Target, a bacterial phage-related protein: MKTFQFINKQSHKEFKALPDQIQKRFANDLNAIAQNKAPFSKFKHLTDSVGTGAIELIENGRPAYRTIYVAKFGDTVYILHSFTKTTNGVDRKAMDTAKRRYKAMLKEIEK

Starting nanobody, numbered sequentially along its chain: QVQLVESGGGVVQPGRSLRLSCAASGFIPEYSTMGWYRQAPGKQRELVASIDLLLGITQYADSVKGRFTISRDNSKNTMYLQMNSLKPEDTAVYYCATLGGLLASRKTYWGQGTQVTVSS

Backbone model:
């Protein structure tokens, strides 16, 4: 059983900015992940673009929504970045943000 | 600064119920998690149940699912653990805790603990 942490205040603000129904769906996914179960939503591994153990939860639609988490380290699920998908294909801005936060996460865990 | 005070522990027979309370003083950010931990003699402290304050999502250890219910009264800044169908294996000191939900500014607050003893 794992607990949740946002990487910073901005990542929390991003999650809160998602529509309420999307927040609830991703929260159900994160709860399953914290119990070492598969998420209910579709997901994608972001090993190359963000880092080992980084996973993107996917809510398709118009607009589409994403949240990126890491559950590989200890008893904590880290929420890195949540966003509305505004591009077709890879959202380079979102991947760069998640990658910076992944690196910051590693630094904080090492302390 | 947050202070946590547990109450409601005691000695009960197997199959009976207890309700633990955790009264919190001070500010608890909405991104925090609150939880109940327990520690039996000679064992490591384990998470029993938790509630995420942002969305109210609850989690339970497998050993207590279906028997224990965590809840929160926001108006009284109080968390509860309803413990039904108690077993001798539930004997432990029960602690409430708050976990900060931001990695870089994480702060954990613990209560003093309350003893729960389940015996014939």
């Amino acid at each position: 059983m794992k607990t949740f942490q946002f990487i910073n205040k901005q990542s929390h603000k991003e999650f809160k900015a998602l529509p309420d129904q999307i927040q609830k769906r991703f929260a159900n996914d994160l709860n399953a992940i914290a119990q070492n179960k598969a998420p209910f939503s579709k997901f994608k591994h972001l090993t190359d673009s963000v880092g080992t153990g980084a996973i993107e939860l996917i809510e398709n639609g118009r607009p589409a929504y994403r949240t990126i988490y890491v559950a590989k380290f200890g008893d904590t699920v880290y929420i890195l970045h949540s966003f509305t998908k505004t591009t077709n294909g890879v959202d380079r801005k979102a991947m760069d943000t998640a990658k910076r936060r992944y690196k910051a996460m590693l630094k904080e865990i090492e302390k | 600064q947050v202070q946590l005070v547990e109450s409601g522990g005691g000695v009960v027979q197997p199959g009976r119920s207890l309700r633990l309370s955790c009264a919190a003083s001070g500010f608890i950010p909405e991104y925090s998690t609150m939880g109940w931990y327990r520690q039996a003699p000679g064992k490591q402290r384990e998470l029993v149940a938790s509630i995420d304050l942002l969305l109210g999502i609850t989690q339970y250890a497998d050993s207590v699912k279906g028997r224990f219910t965590i809840s929160r009264d926001n108006s009284k800044n109080t968390m509860y653990l309803q413990m039904n169908s108690l077993k001798p294996e539930d004997t432990a000191v029960y602690y409430c805790a708050t976990l900060g939900g931001l990695l870089a500014s994480r702060k954990t607050y613990w209560g003093q603990g309350t003893q729960v003893t389940v015996s014939s």

All structures and binding outcomes here are computed predictions, not measurements.

## Step 1: Position 55

Problem: In the binder's CDR2 loop, Leu55 rests against target Phe15 and Ala27. Would the p.Leu55Gln variant bind less well than the starting design?

Solution: Yes, it is predicted to bind less well, and no reliable pose emerges. A polar amide probably suits these two nonpolar helix residues poorly. The starting design remains the running best.

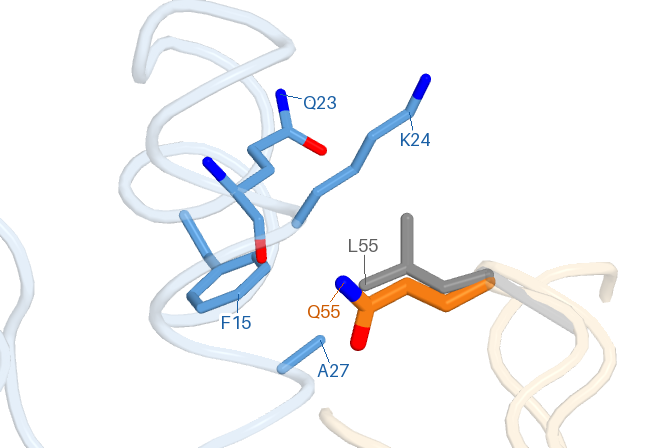
p.Leu55Gln overlaid on the earlier pose, with the old side chain gray, the new one orange, and target residues including Phe15 and Ala27 blue. These views use one predicted model apiece and draw its polar contacts as dashes; only those that persist from model to model count as bonds in the text.

## Step 2: Positions 57 and 59

Problem: Binder Ile57 touches target Ala27 and Asn31, while binder Gln59 touches target Met1. Weaker or stronger: the binder with p.Ile57Lys and p.Gln59Trp?

Solution: Weaker, by prediction, so both mutations are dropped. The binder's placement is uncertain, and either the added charge or the bulky ring could be responsible.

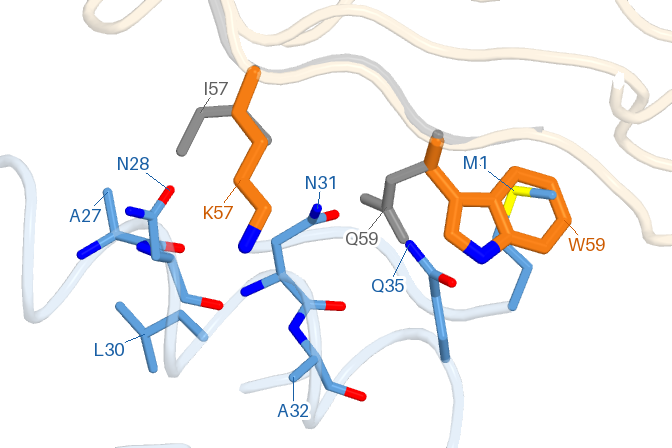
p.Ile57Lys and p.Gln59Trp overlaid on the earlier pose, near target Met1, Ala27 and Asn31.

## Step 3: Positions 31 and 104

Problem: Binder Tyr31, in CDR1, lies against target Phe6 and His12; binder Ala104, in CDR3, only grazes target Ile7 and Glu108. Would p.Tyr31Gly with p.Ala104Arg hurt how this binder sticks?

Solution: Yes, the pair is predicted to hurt and is set aside. There is no dependable pose to inspect. Glycine may sacrifice useful ring packing, but its effect cannot be separated from the arginine's.

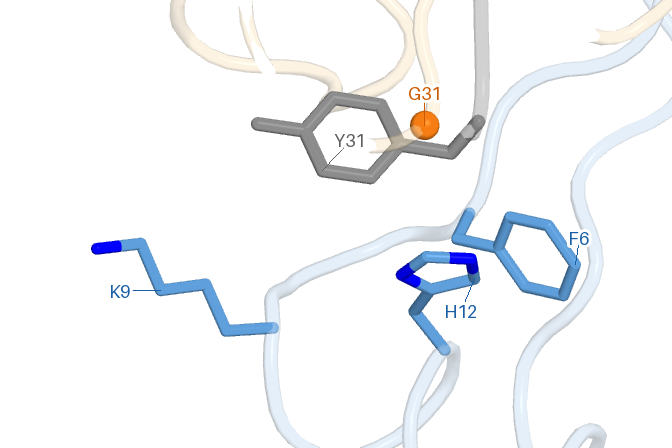
p.Tyr31Gly beside target Phe6, Lys9 and His12.

## Step 4: Positions 102 and 104

Problem: Binder Leu102 leans on target Asn8 and Lys9, and binder Ala104 skims target Ile7 and Glu108. Would the variant with p.Leu102Val and p.Ala104Tyr bind less well than the running best?

Solution: Yes, weaker binding is expected, and neither is kept. With the complex poorly defined, valine's shorter reach and tyrosine's bulk are only possible explanations.

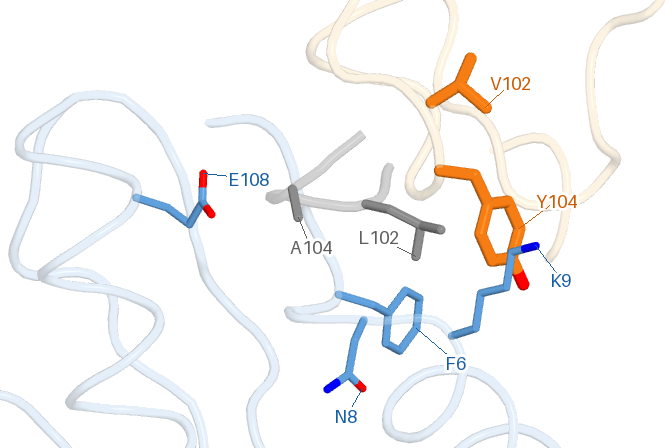
p.Leu102Val and p.Ala104Tyr overlaid on the earlier pose, near target Asn8, Lys9 and Glu108.

## Step 5: Position 31

Problem: Binder Tyr31 contacts target Phe6 and His12. Weaker or stronger: the binder with p.Tyr31Phe, which removes only the hydroxyl?

Solution: Weaker in the prediction, so tyrosine stays. No trustworthy pose shows why, though the result suggests that a polar group on this ring is useful.

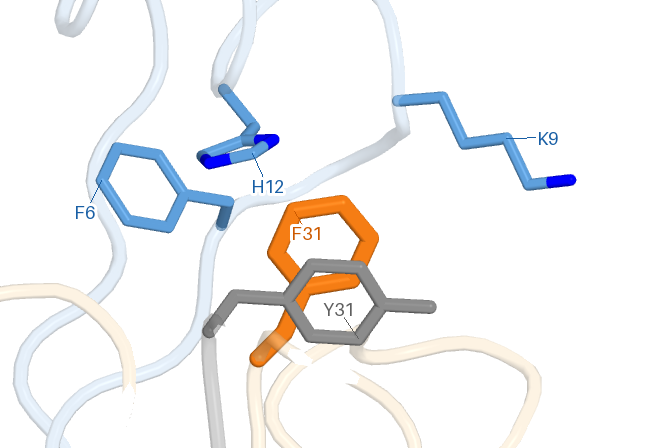
p.Tyr31Phe beside target Phe6, Lys9 and His12.

## Step 6: Position 54

Problem: Binder Leu54, in CDR2, presses against target Phe6, Phe15 and Lys16. Would p.Leu54Ser hurt how this binder sticks?

Solution: No, it is predicted to help greatly, and this variant becomes the running best. Serine still touches target Phe6, and it hydrogen-bonds to target His12 and the backbone of Lys16. Its neighbors gain packing too: binder Asp52 on target Phe4, binder Leu55 on target Ile79, and binder Ile57 on target Leu30. The smaller side chain probably lets the loop settle more closely onto this hydrophobic surface.

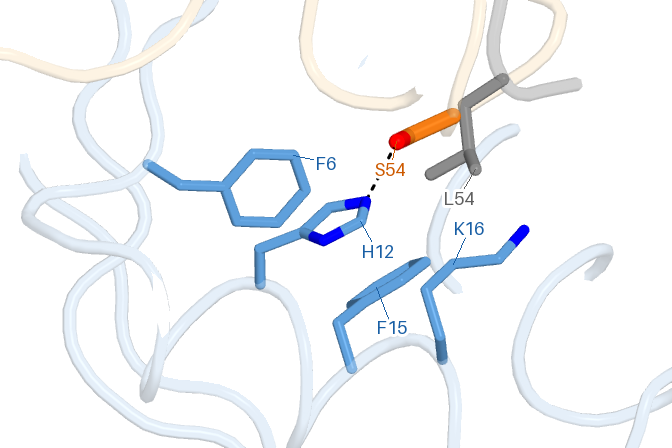
p.Leu54Ser among target Phe6, His12, Phe15 and Lys16.

## Step 7: Position 102

Problem: Binder Leu102 now touches target Phe6, Asn8 and Lys9. Would the p.Leu102Glu variant bind less well than the running best?

Solution: Yes, modelled binding weakens, so leucine stays. Of those target residues, glutamate keeps only Asn8, forming no salt bridge with Lys9. Other contacts shift, and binder Glu30 loses its salt bridge to target Lys16. Nonpolar packing seems more valuable here than a charge opposite to the lysine's.

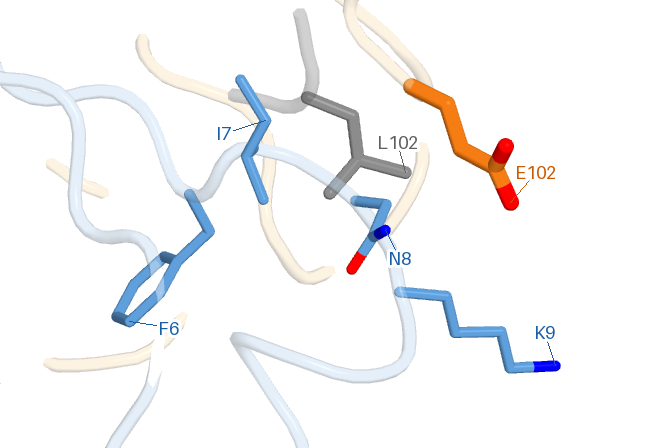
p.Leu102Glu beside target Phe6, Ile7, Asn8 and Lys9.

## Step 8: Position 31

Problem: In the running best, binder Tyr31 sits against target Lys9 and His12. Weaker or stronger: the binder with p.Tyr31His?

Solution: Stronger, as computed, and the mutation is carried forward. Histidine touches only target His12. Elsewhere, binder Gly100 gains a backbone hydrogen bond to target Gln5, while binder Leu102 leaves target Phe6. A smaller ring that remains polar may fit more easily, which would agree with phenylalanine's poor showing.

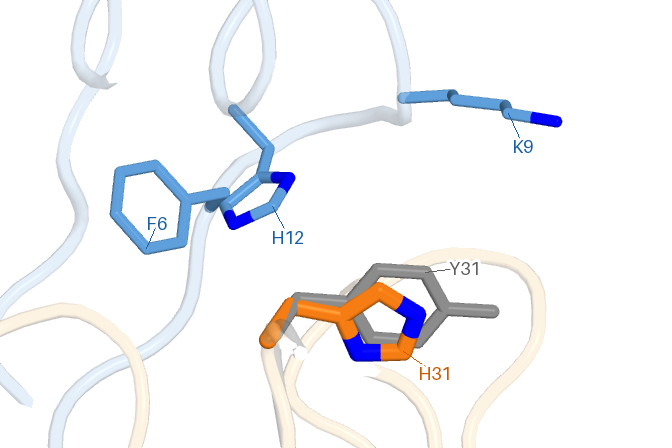
p.Tyr31His beside target Phe6, Lys9 and His12.

## Step 9: Positions 52 and 100

Problem: Binder Asp52 lies on target Phe4, and binder Gly100 makes a backbone hydrogen bond to target Gln5. Would p.Asp52Val with p.Gly100Asn hurt binding?

Solution: No, the pair is actually expected to help, and both join the running best. Each new residue keeps its predecessor's contact, so the contacts do not explain the gain. Valine plausibly suits an aromatic neighbor better than a charged aspartate does, but neither mutation is tested alone.

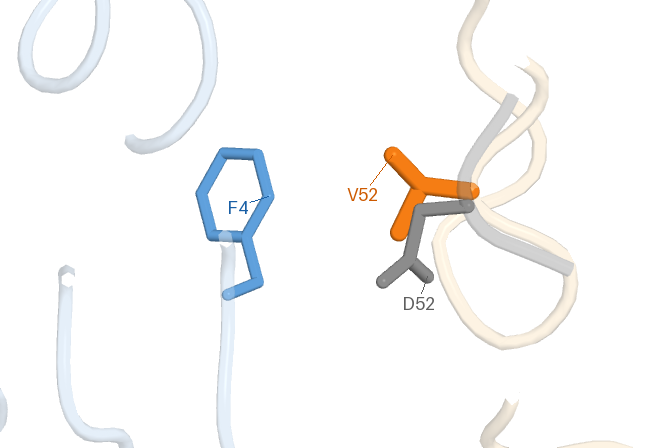
p.Asp52Val beside target Phe4.

## Step 10: Position 54

Problem: Binder Ser54 touches target Phe6 and has a backbone hydrogen bond with target Lys16. Would the p.Ser54Thr variant bind less well than the running best?

Solution: No, it is predicted to bind about as well, and serine stays. Threonine contacts target Phe6, His12, Phe15 and Lys16 and hydrogen-bonds to His12. Either small hydroxyl-bearing residue appears to fit, and the extra packing brings no clear benefit.

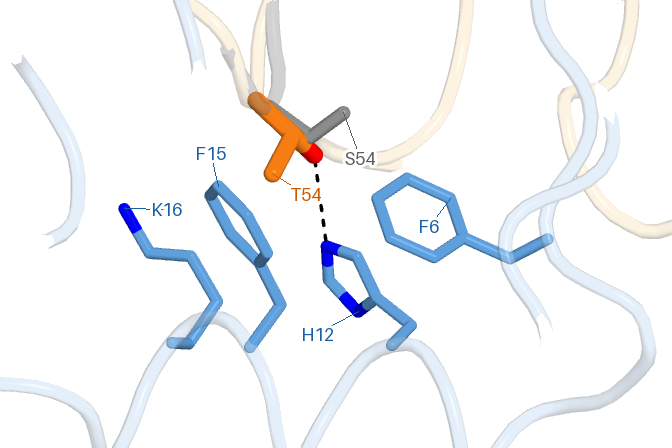
p.Ser54Thr among target Phe6, His12, Phe15 and Lys16.

## Step 11: Positions 55 and 106

Problem: Binder Leu55 now nestles among target Phe4, Phe15, Leu30 and Ile79, and binder Arg106 touches target Gln5. Weaker or stronger: the binder with p.Leu55Asn and p.Arg106Lys?

Solution: Far weaker, by prediction, with no reliable placement; both are dropped. An amide in that hydrophobic cluster is the likelier cause, echoing glutamine in step 1, although the lysine may contribute.

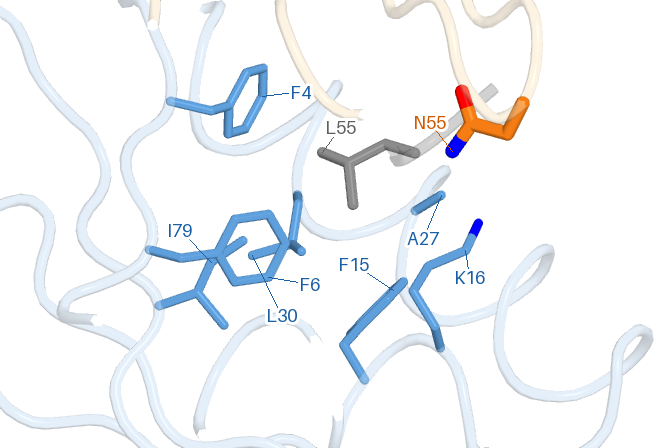
p.Leu55Asn overlaid on the earlier pose, near target Phe4, Phe15, Leu30 and Ile79.

## Step 12: Position 104

Problem: Binder Ala104 hardly reaches target Ile7 and Glu108. Would p.Ala104Val hurt how this binder sticks?

Solution: No, the prediction shows no real effect, so alanine stays. Valine meets target Asn8 and Glu108, and its backbone hydrogen-bonds to that of target Ile7. This position may be too peripheral for those additions to matter.

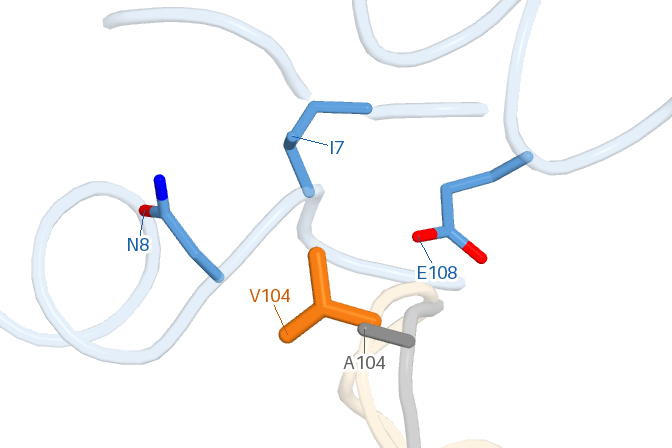
p.Ala104Val beside target Ile7, Asn8 and Glu108.

## Step 13: Positions 59 and 102

Problem: Binder Gln59 touches target Met1 and hydrogen-bonds to the backbone of target Lys2; binder Leu102 rests on target Asn8 and Lys9. Would the variant with p.Gln59Asn and p.Leu102Phe bind less well than the running best?

Solution: Yes, far less well in the prediction, and neither is kept. Asparagine retains target Met1 but bonds to target Gln35 instead. Phenylalanine spreads across target Phe6 through Lys9, plus His12. Among other shifts, binder Ser54 loses target Phe6, and binder Leu55 loses target Phe4 and Leu30. The new contacts may come at the expense of CDR2's fit.

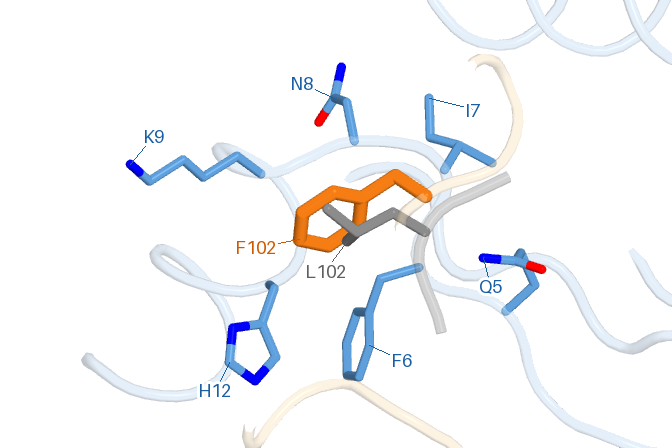
p.Leu102Phe beside target Phe6, Ile7, Asn8, Lys9 and His12.

## Step 14: Position 102

Problem: Binder Leu102 again starts against target Asn8 and Lys9. Weaker or stronger: the binder with p.Leu102Phe alone?

Solution: Much weaker, as modelled, so this mutation suffices for a large loss and is discarded. The ring adds contacts with target Phe6 and His12. However, binder Gly101 and Leu103 lose their backbone hydrogen bonds with target Phe6, as does binder Asn100 with target Gln5. The bulkier side chain probably pries CDR3 away from the target's backbone.

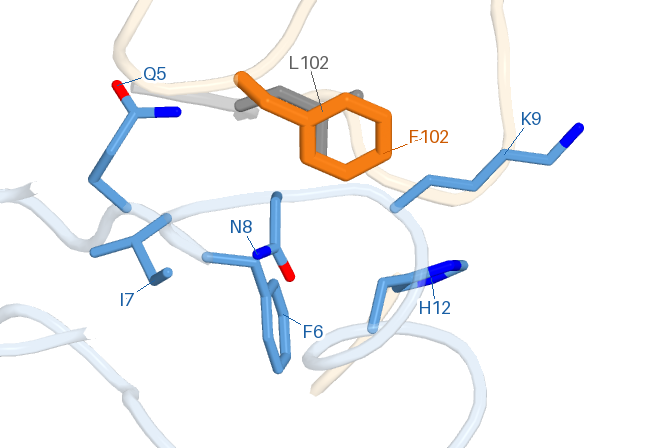
p.Leu102Phe beside target Gln5, Phe6, Asn8, Lys9 and His12.

## Step 15: Positions 55 and 57

Problem: Binder Leu55 contacts target Phe4, Phe15, Leu30 and Ile79, while binder Ile57 covers target Phe4, Ala27 and Asn31. Would p.Leu55His with p.Ile57Ala hurt binding?

Solution: Yes, they are predicted to hurt badly, and the running best stands. No convincing pose is found. A polar ring and a shortened side chain could each leave the hydrophobic patch poorly covered.

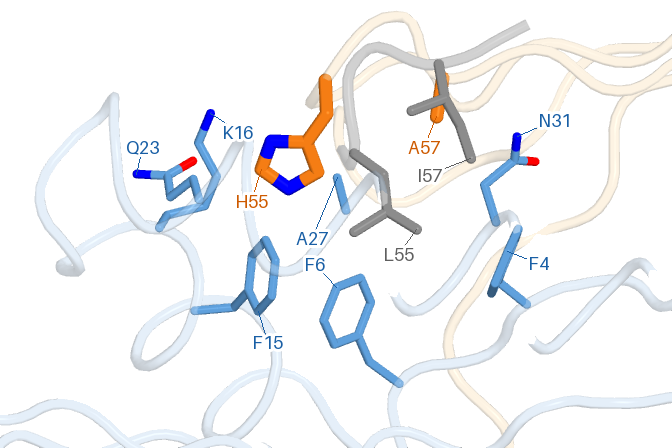
p.Leu55His and p.Ile57Ala near target Phe4, Phe15, Ala27 and Asn31.

## Step 16: Positions 31 and 99

Problem: Binder His31 lies against target His12, and binder Leu99 just brushes target Thr3 and Gln5. Would the variant with p.His31Tyr and p.Leu99Lys bind less well than the running best?

Solution: Yes, computed binding falls sharply, and both are dropped. Tyrosine touches target Phe6 and His12, while lysine finds no stable partner on the target. Binder Ser54 shifts from target Phe6 to His12, and binder Asn100 loses its bond to target Gln5. Undoing step 8 probably costs something, and the new charge may add to it.

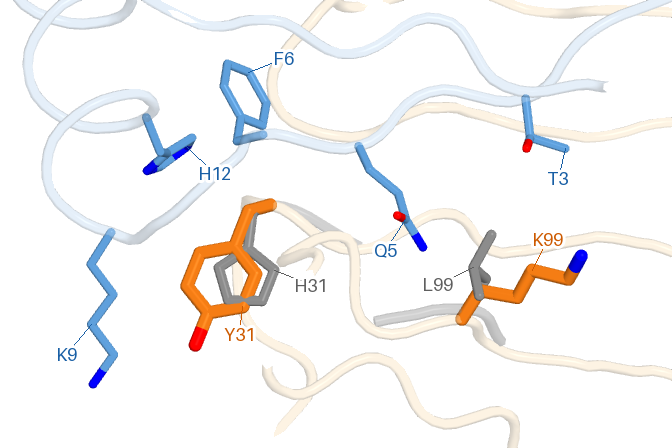
p.His31Tyr and p.Leu99Lys near target Thr3, Gln5, Phe6 and His12.

## Step 17: Position 52

Problem: Binder Val52 sits on target Phe4. Weaker or stronger: the binder with p.Val52Phe?

Solution: Neither, according to the prediction, so valine stays. The ring reaches target Phe4 and Phe6, and binder Glu30 regains its salt bridge with target Lys16. Meanwhile, binder Leu55 trades target Phe4 and Leu30 for Phe6, which binder Ser54 no longer touches. Gains and losses appear to cancel.

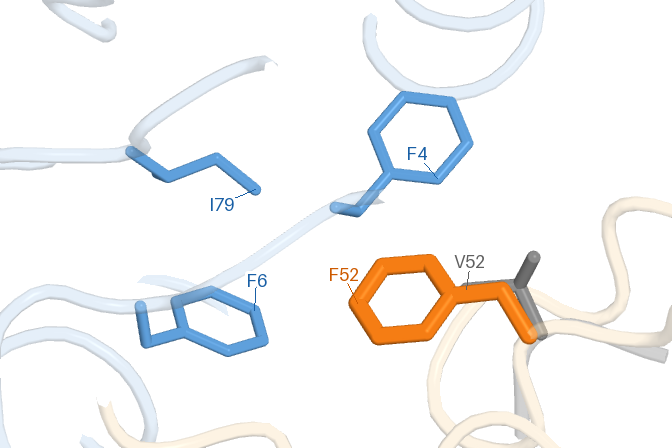
p.Val52Phe beside target Phe4, Phe6 and Ile79.

## Step 18: Positions 55 and 57

Problem: Binder Leu55 meets target Phe4, Phe15, Leu30 and Ile79, and binder Ile57 meets target Phe4, Ala27 and Asn31. Would p.Leu55Met with p.Ile57Trp hurt how this binder sticks?

Solution: Yes, a large loss is predicted, and neither is kept. Tryptophan takes over the patch that leucine occupied, while methionine lies against target Phe6, Phe15 and Lys16. Binder Ser54 loses its hold on target Phe6 and Lys16, and binder Gly101 loses its backbone bond with target Phe6. Although both residues are hydrophobic, together they probably crowd the interface.

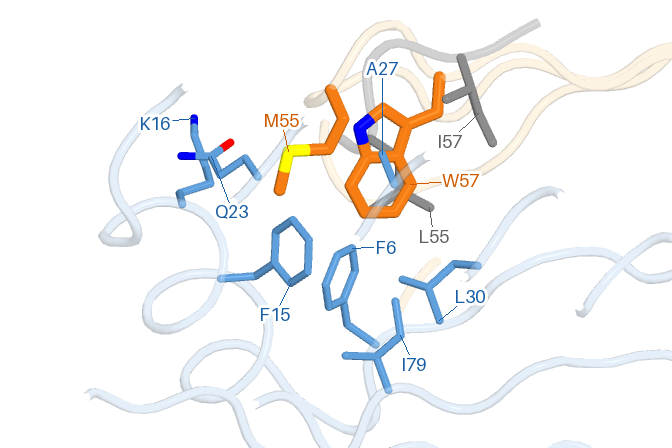
p.Leu55Met and p.Ile57Trp among target Phe6, Phe15, Leu30 and Ile79.

## The overall best

The best design is the variant from step 9, carrying p.Tyr31His, p.Asp52Val, p.Leu54Ser and p.Gly100Asn. It is predicted to bind far better than the starting design, and its interface is modelled with confidence.

Its sequence: QVQLVESGGGVVQPGRSLRLSCAASGFIPEHSTMGWYRQAPGKQRELVASIVLSLGITQYADSVKGRFTISRDNSKNTMYLQMNSLKPEDTAVYYCATLNGLLASRKTYWGQGTQVTVSS

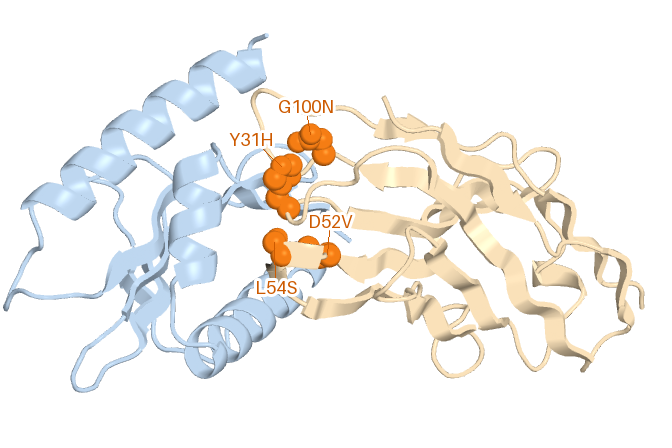
The whole complex, with the target pale blue, the binder pale orange, and side chains that differ from the start as orange spheres.

## What this target wants

The predictions favor medium-sized aliphatic side chains at binder positions 55 and 57, where leucine and isoleucine together cover target Phe4, Phe15, Ala27, Leu30 and Ile79. Beside them, binder position 54 does best with a small hydroxyl-bearing residue, serine or threonine, while position 52 accepts valine or phenylalanine. At binder position 31, histidine is the preferred partner for target His12 among those tried.

In CDR3, the predictions favor preserving the backbone hydrogen bonds from binder Asn100, Gly101 and Leu103 to target Gln5 and Phe6. Leucine suits binder position 102, and binder Leu103, never varied here, rests on target Ile7, Tyr78, Met105 and Glu108.

They disfavor a binder with polar residues at 55, leucine at 54, phenylalanine at 31, glutamate or phenylalanine at 102, or added bulk across 55 and 57. Extra contacts alone are a poor guide, especially when they displace CDR2's packing or CDR3's backbone bonds.